Interviewer: The target is an OmpH family outer membrane protein from Carboxylicivirga.

Target sequence: MKIYYTLVVVFLLAIGSVNAQQPMKFGHINSAEILQAMPELKAIEEQMEAEFEQKESQLMTMQQDLQTKQQSYQQDVESLSAAERQAREQELMELNQKVQNFYLLSQQQIQAKQNELQAPVIQKLQAAIQEVGDEEGFLYIFEMTSRVPVFASDKSIDVGALVKAKLGIQ

Starting minibinder: MSEESKAAIRAFGEENRDKFEAQGRLREQWRADPYGDFEENAARMNALAETFLDLLRASREFVRENLLLSLVDEFNAQ

The two are predicted to dock like this:
């Protein structure tokens, strides 16, 4: 009799332990939706436009300077010595090389500027997702635009609104 | 890199193929004959400079059109 009561008590305690587990909490997010809503997207657009405008304006000025000097040389050429023609043509070659060098540098600087402007926006989004995950007790929050999760049931929580609230956006 | 980003880069290359090919051709002609006829060299200089400006303007449009996609790709590159 005592053995049966002891086994029943141990069994009831084991049943209680199984029922005390908390369910795993999974979330998902559409980062494209959040990034599109962030005011930083507009700020990057405006700064990139300003960067391009500066490079285009400078390149146009250099191109106009080259053309002006070519026209001046063509007006003068019959009155120049051979040594003067050679010096003027060398100046034109050097200006043309400067145009090419400025173009190549401009492409590098534009890419570097875009990387510089994008990095803090990505970090801000990552931090907001981390905070939501920690505060709300998520095990995982999956990014839907990565296409790794091909399905999210109603049991998965869309954290978009929580992340937007962290970022102070609608 | 996403398939959408790869497609955008390919489309940019295809839309501007004539400019890239012209730039390459003008550079080769310049290397082959840097002291050639002035009128021809002036035309090459101007065409090359115009090609650079055209490509920079094309790049501006590409960045504007693909900024969100670039951000999404960078976010997913973790």
């Amino acid at each position: 009799m005592k053995i049966y009561y002891t086994l029943v008590v141990v069994f009831l305690l084991a049943i209680g332990s199984v029922n005390a587990q908390q369910p795993m909490k999974f979330g998902h997010i559409n980062s494209a939706e959040i990034l599109q809503a962030m005011p930083e997207l507009k700020a990057i657009e405006e700064q990139m436009e300003a960067e391009f405008e500066q490079k285009e304006s400078q390149l146009m000025t250099m191109q106009q300077d080259l053309q002006t000097k070519q026209q001046s040389y063509q007006q003068d050429v019959e009155s120049l010595s051979a040594a003067e023609r050679q010096a003027r043509e060398q100046e034109l070659m050097e200006l043309n090389q400067k145009v090419q060098n400025f173009y190549l540098l401009s492409q590098q600087q534009i890419q570097a500027k875009q990387n510089e402007l994008q990095a803090p926006v990505i970090q801000k989004l990552q931090a907001a997702i981390q905070e939501v995950g920690d505060e709300e007790g998520f095990l995982y929050i999956f990014e839907m635009t990565s296409r790794v999760p091909v399905f999210a049931s109603d049991k998965s929580i869309d954290v978009g609104a929580l992340v937007k609230a962290k970022l102070g956006i609608q | 890199m996403s398939e959408e980003s790869k497609a955008a880069i390919r489309a940019f290359g295809e839309e501007n193929r004539d400019k890239f090919e012209a730039q390459g051709r003008l550079r080769e002609q310049w290397r082959a004959d840097p002291y050639g006829d002035f009128e021809e060299n002036a035309a090459r200089m101007n065409a090359l400079a115009e090609t650079f400006l055209d490509l920079l303007r094309a790049s501006r449009e590409f960045v504007r059109e693909n900024l969100l996609l670039s951000l999404v790709d960078e976010f997913n590159a973790q």

Designer: Every structure and binding effect here is computed, not measured.

Interviewer: The first round is R60E. The binder's Arg60, in helix 2, forms salt bridges with the target's Glu49, Glu53 and Glu56. What does reversing the charge do?

Designer: Predicted affinity is about the same, so the starting design remains the current lead. Glu60 still touches the target's Phe52 but puts a negative charge near Glu49 and Glu56, and the binder's Arg64 loses its own salt bridge. The contacts don't explain why this costs so little.

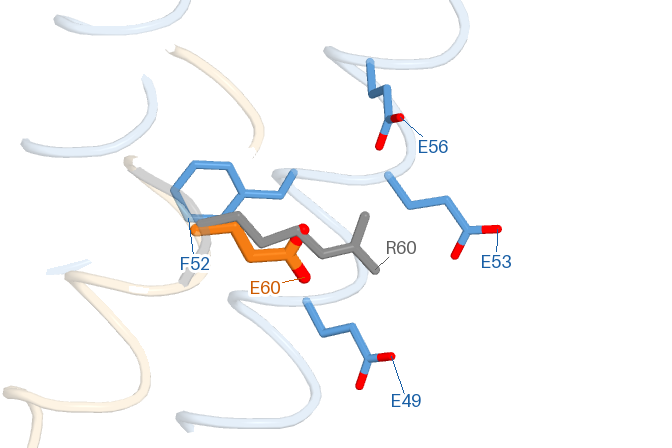
R60E beside the target's Glu49, Phe52, Glu53 and Glu56, with the old side chain gray, the new one orange and target residues blue. Dashes in these pictures mark polar contacts in a single prediction; the text follows the consensus of the predictions, so the two can differ.

Interviewer: Next is Q23M, in helix 1, where the binder's Gln23 only grazes the target's Tyr103.

Designer: It comes out ahead in the prediction and becomes the current lead. Met23 also just grazes Tyr103, but the binder's Leu48 now meets the target's Gln100, and the binder's Phe52 reaches Val99. A nonpolar side chain here may help seat helix 2, though that is an inference.

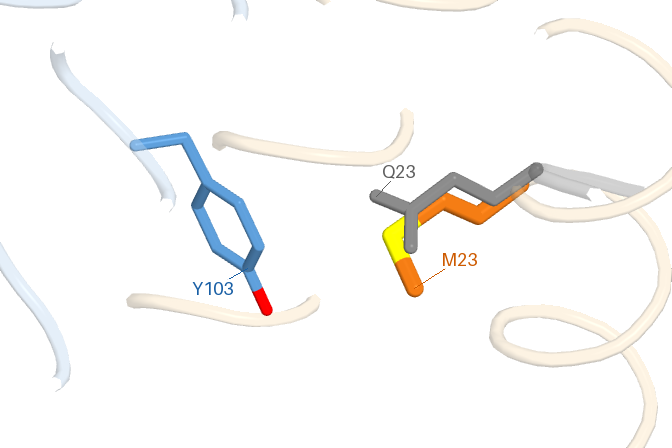
Q23M with the target's Tyr103.

Interviewer: What about F75V? The binder's Phe75, near the end of helix 2, lies against the target's Ser31, Ile122, Leu125, Gln126, Ile129 and Glu143.

Designer: The prediction hardly moves, and Phe75 stays. Valine keeps Ser31, Ile122 and Glu143 but falls short of the rest. A new hydrogen bond from the binder's Asn76 to the backbone of the target's Thr145 may compensate.

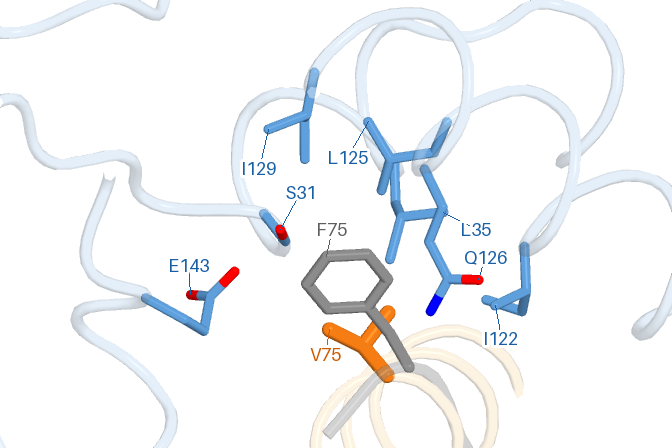
F75V among the target's Ser31, Ile122, Leu125, Gln126, Ile129 and Glu143.

Interviewer: S59A removes a helix 2 hydroxyl. The binder's Ser59 touches the target's Phe52 and hydrogen-bonds to Gln107.

Designer: The two designs are level in the prediction, so the current lead stands. Alanine keeps the Phe52 contact without the bond. Its preference for helices might offset that loss.

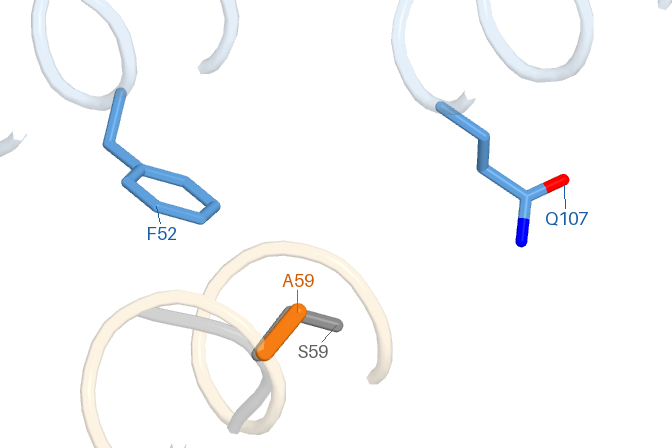
S59A with the target's Phe52 and Gln107.

Interviewer: And R57N, where the binder's Arg57 in helix 2 pairs with the target's Glu56?

Designer: Predicted affinity holds steady, and the replacement is set aside. The shorter, neutral Asn57 makes no lasting target contact. The salt bridge probably adds little, as is common when water competes for the charges.

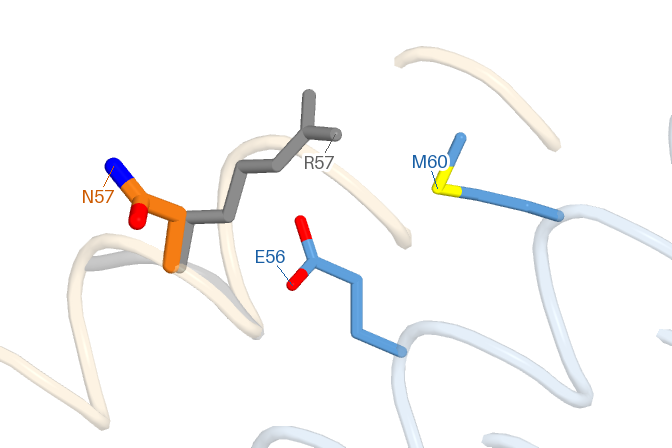
R57N near the target's Glu56 and Met60.

Interviewer: M45K puts a charge in helix 2, where the binder's Met45 rests against the target's Leu66, Leu92, Met93 and Asn96.

Designer: It comes out even in the prediction, and Met45 stays. Lysine gives up Leu92 but keeps the others, perhaps because its long hydrocarbon stem can stand in for methionine.

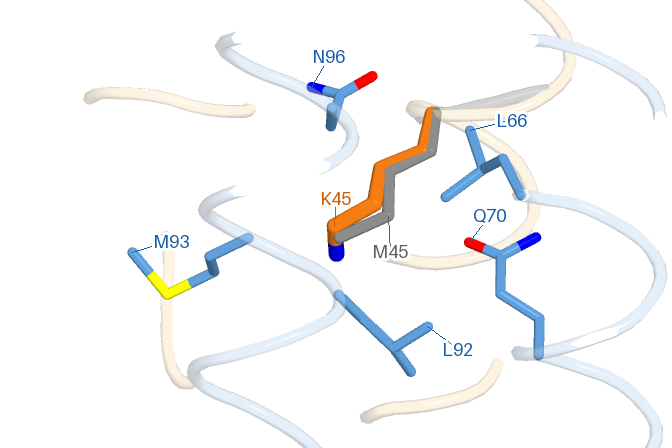
M45K among the target's Leu66, Leu92, Met93 and Asn96.

Interviewer: How does L71A fare? The binder's Leu71, in helix 2, nestles among the target's Leu35, Ile44, Gln118, Val121 and Ile122.

Designer: There is no real change in predicted affinity, so the current lead keeps leucine. Alanine reaches only Leu35. The binder's Leu68 picks up the target's Ala32 and Leu41, which may recover some nonpolar contact.

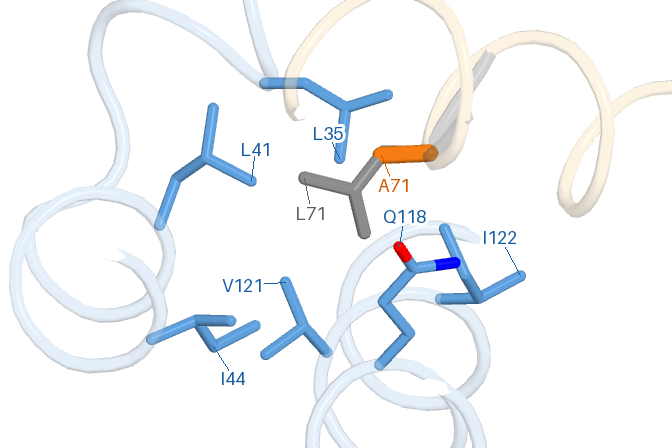
L71A with the target's Leu35, Ile44, Gln118, Val121 and Ile122.

Interviewer: Then L56M, midway along helix 2. The binder's Leu56 contacts the target's Phe52, Lys55 and Glu56.

Designer: The prediction is a tie, and leucine remains. The longer methionine keeps those partners and adds Tyr103, while the binder's Ser59 loses its bond to Gln107. Either nonpolar side chain seems to fit.

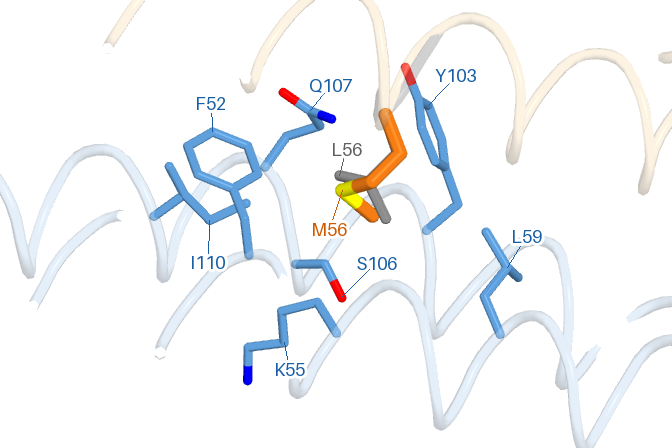
L56M with the target's Phe52, Lys55 and Tyr103.

Interviewer: Q78E changes the binder's last residue, Gln78, which brushes the target's Gln126.

Designer: Predicted affinity stays about where it was, as does the current lead. Glu78 has no stable target contact, and a loose chain end probably has little to lose.

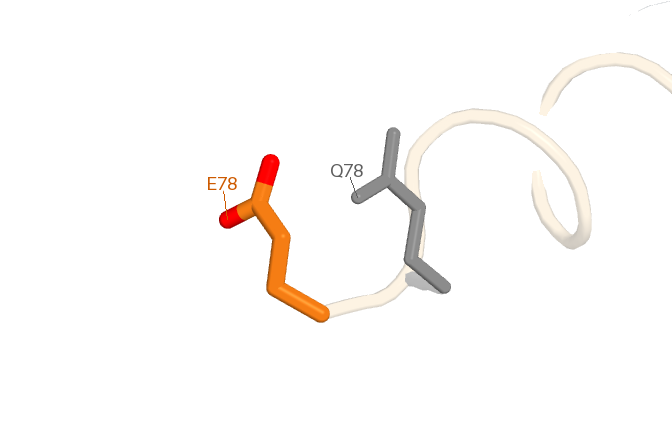
Q78E with the old binder overlaid on the new pose and no target residue near enough to draw.

Interviewer: What happens with N76M? Late in helix 2, the binder's Asn76 hydrogen-bonds to the target's Thr145 and touches Ser146.

Designer: It is neither ahead nor behind in the prediction, so it isn't kept. Methionine lies against Glu143 and Ser146, while the binder's Phe75 loses Glu143. The new packing may roughly balance what is given up.

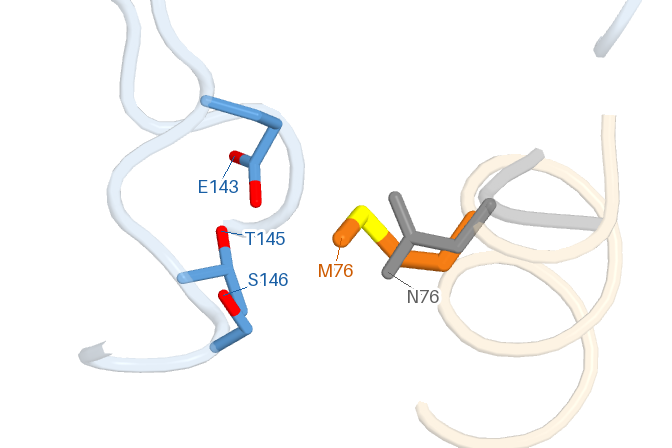
N76M with the target's Glu143, Thr145 and Ser146.

Interviewer: Now W30L, in helix 1. The binder's Trp30 leans on the target's Met93.

Designer: Predicted affinity is higher, so W30L joins Q23M in the current lead. Leu30 leaves Met93 and only skims Asn96, but the binder's Arg27 now rests against the target's Gln100. Removing the bulky ring may let this part of helix 1 settle more favorably.

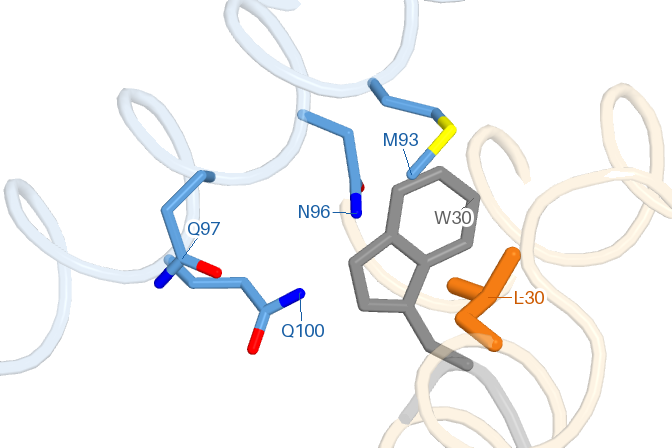
W30L near the target's Met93, Asn96 and Gln100.

Interviewer: L68V shortens the binder's Leu68, which contacts the target's Leu35 and Gln36 from helix 2.

Designer: The prediction shows no meaningful difference, and Leu68 stays. Valine keeps Gln36 and trades Leu35 for Ala32 and Leu41, while a few contacts elsewhere fade. This surface seems to accept either nonpolar shape.

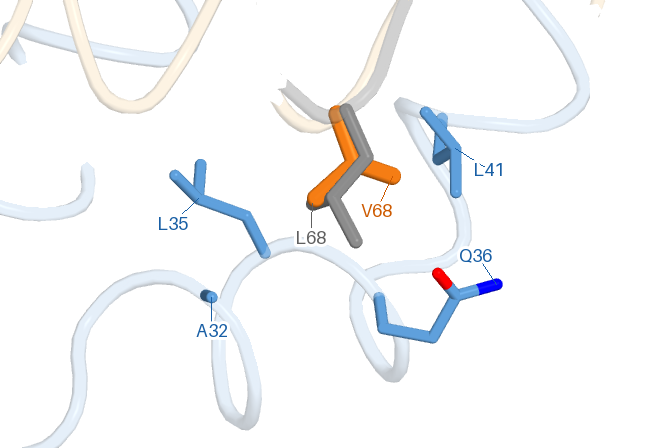
L68V with the target's Ala32, Leu35, Gln36 and Leu41.

Interviewer: L67N makes its neighbor polar. The binder's Leu67 lies against the target's Leu41, Ile44, Glu45 and Gln114.

Designer: It matches the current lead in the prediction and isn't adopted. Asparagine keeps only Leu41, hydrogen-bonding to its backbone, and the binder's Ser70 and Glu74 lose their bonds to Gln114 and Gln118. The new bond and added contacts from the binder's Arg64 and Leu68 may make up the difference.

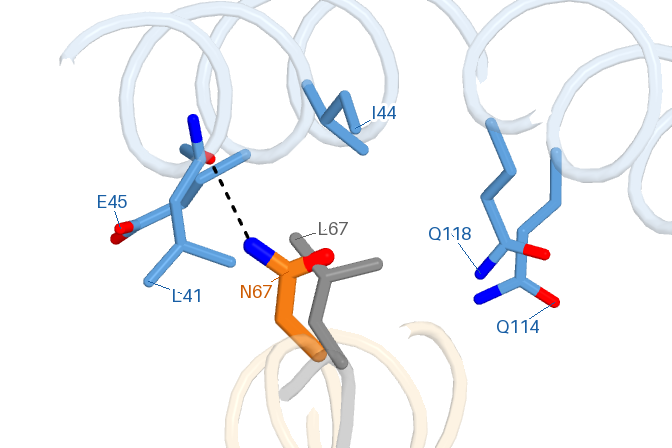
L67N with the target's Leu41, Ile44, Glu45 and Gln114.

Interviewer: And F75N, where the binder's Phe75 spans the target's patch around Ile122, Leu125 and Ile129?

Designer: Predicted affinity is essentially unchanged, and phenylalanine stays. Asparagine touches Ile122 and hydrogen-bonds to Ser31 and Gln126. As with valine, the binder's Asn76 gains a bond to the Thr145 backbone, so the patch apparently doesn't require a ring.

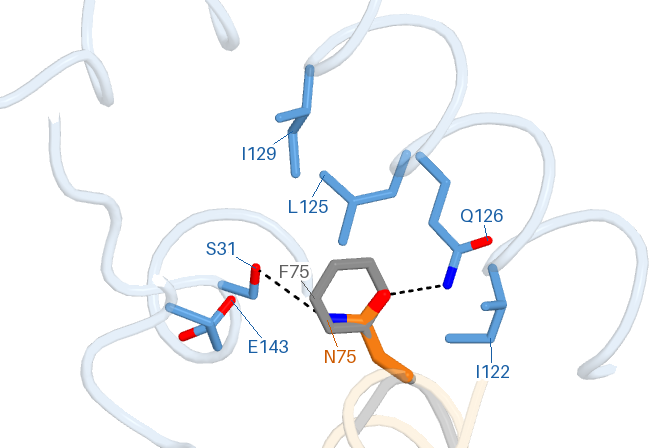
F75N with the target's Ser31, Ile122 and Gln126.

Interviewer: L71T returns to the binder's Leu71, set among the target's Leu35, Ile44, Gln118, Val121 and Ile122.

Designer: It draws level in the prediction, leaving the current lead in place. Threonine touches Leu35, Leu41 and Ile122 and takes over the hydrogen bond to Gln118 from the binder's Glu74. The binder's Leu68 gains the same contacts as with alanine, suggesting it can cover for a smaller neighbor.

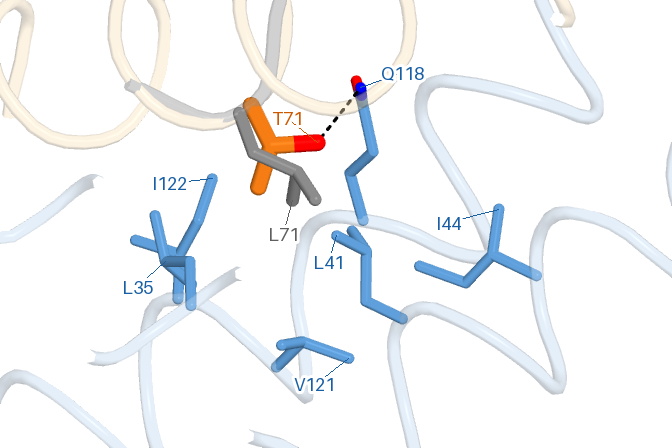
L71T with the target's Leu35, Leu41, Gln118 and Ile122.

Interviewer: What of Y35G? The binder's Tyr35, in the loop between its helices, rests on the target's Met93.

Designer: Predicted affinity is much the same, and tyrosine is retained. Glycine makes no persistent target contact, so the ring probably contributes little.

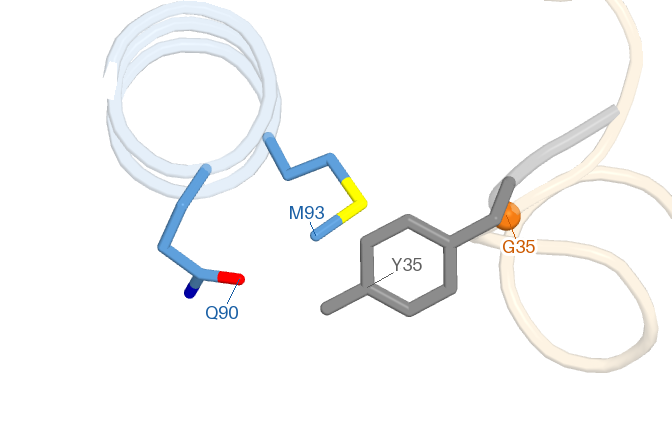
Y35G near the target's Gln90 and Met93.

Interviewer: Which design is best overall?

Designer: The one carrying Q23M and W30L. It comes out far ahead of the start in the prediction, with a confidently modelled interface.

Final sequence: MSEESKAAIRAFGEENRDKFEAMGRLREQLRADPYGDFEENAARMNALAETFLDLLRASREFVRENLLLSLVDEFNAQ

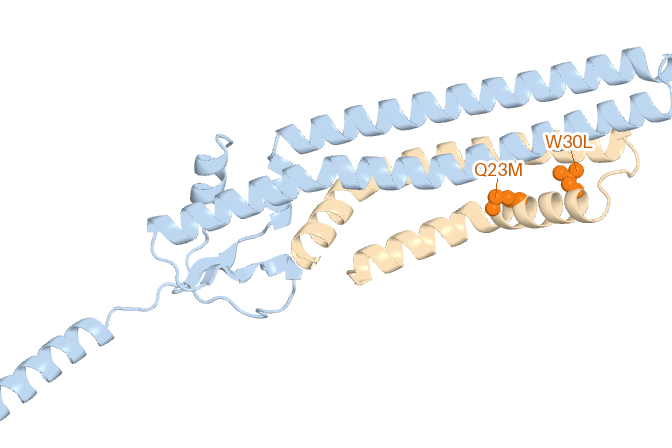
The final complex, with the target pale blue, the binder pale orange and the changed side chains as orange spheres.

Interviewer: So what does this target want from a binder?

Designer: The predictions favor a long helix with a largely nonpolar face. The binder's Phe38 and Met45 cover the target around Leu92, and its Phe52 and Leu55 meet Tyr103. Binder residues Leu56 and Val63 flank the target's Phe52, while Leu67, Leu71 and Phe75 follow the surface from Ile44 to Ile129. Polar binder residues Asn46, Ser70 and Glu74 bond to the target's Gln70, Gln114 and Gln118.

That face tolerates the single replacements tried, including smaller or polar residues at 67, 71 and 75, although combinations and several positions, such as 38 and 52, are untested. The predicted gains come from helix 1, with methionine at 23 and leucine at 30, each accompanied by new binder contact with the target's Gln100. The predictions favor avoiding glutamine at 23 and bulky tryptophan at 30, and they give little reason to rely on the salt bridges from 57 or 60.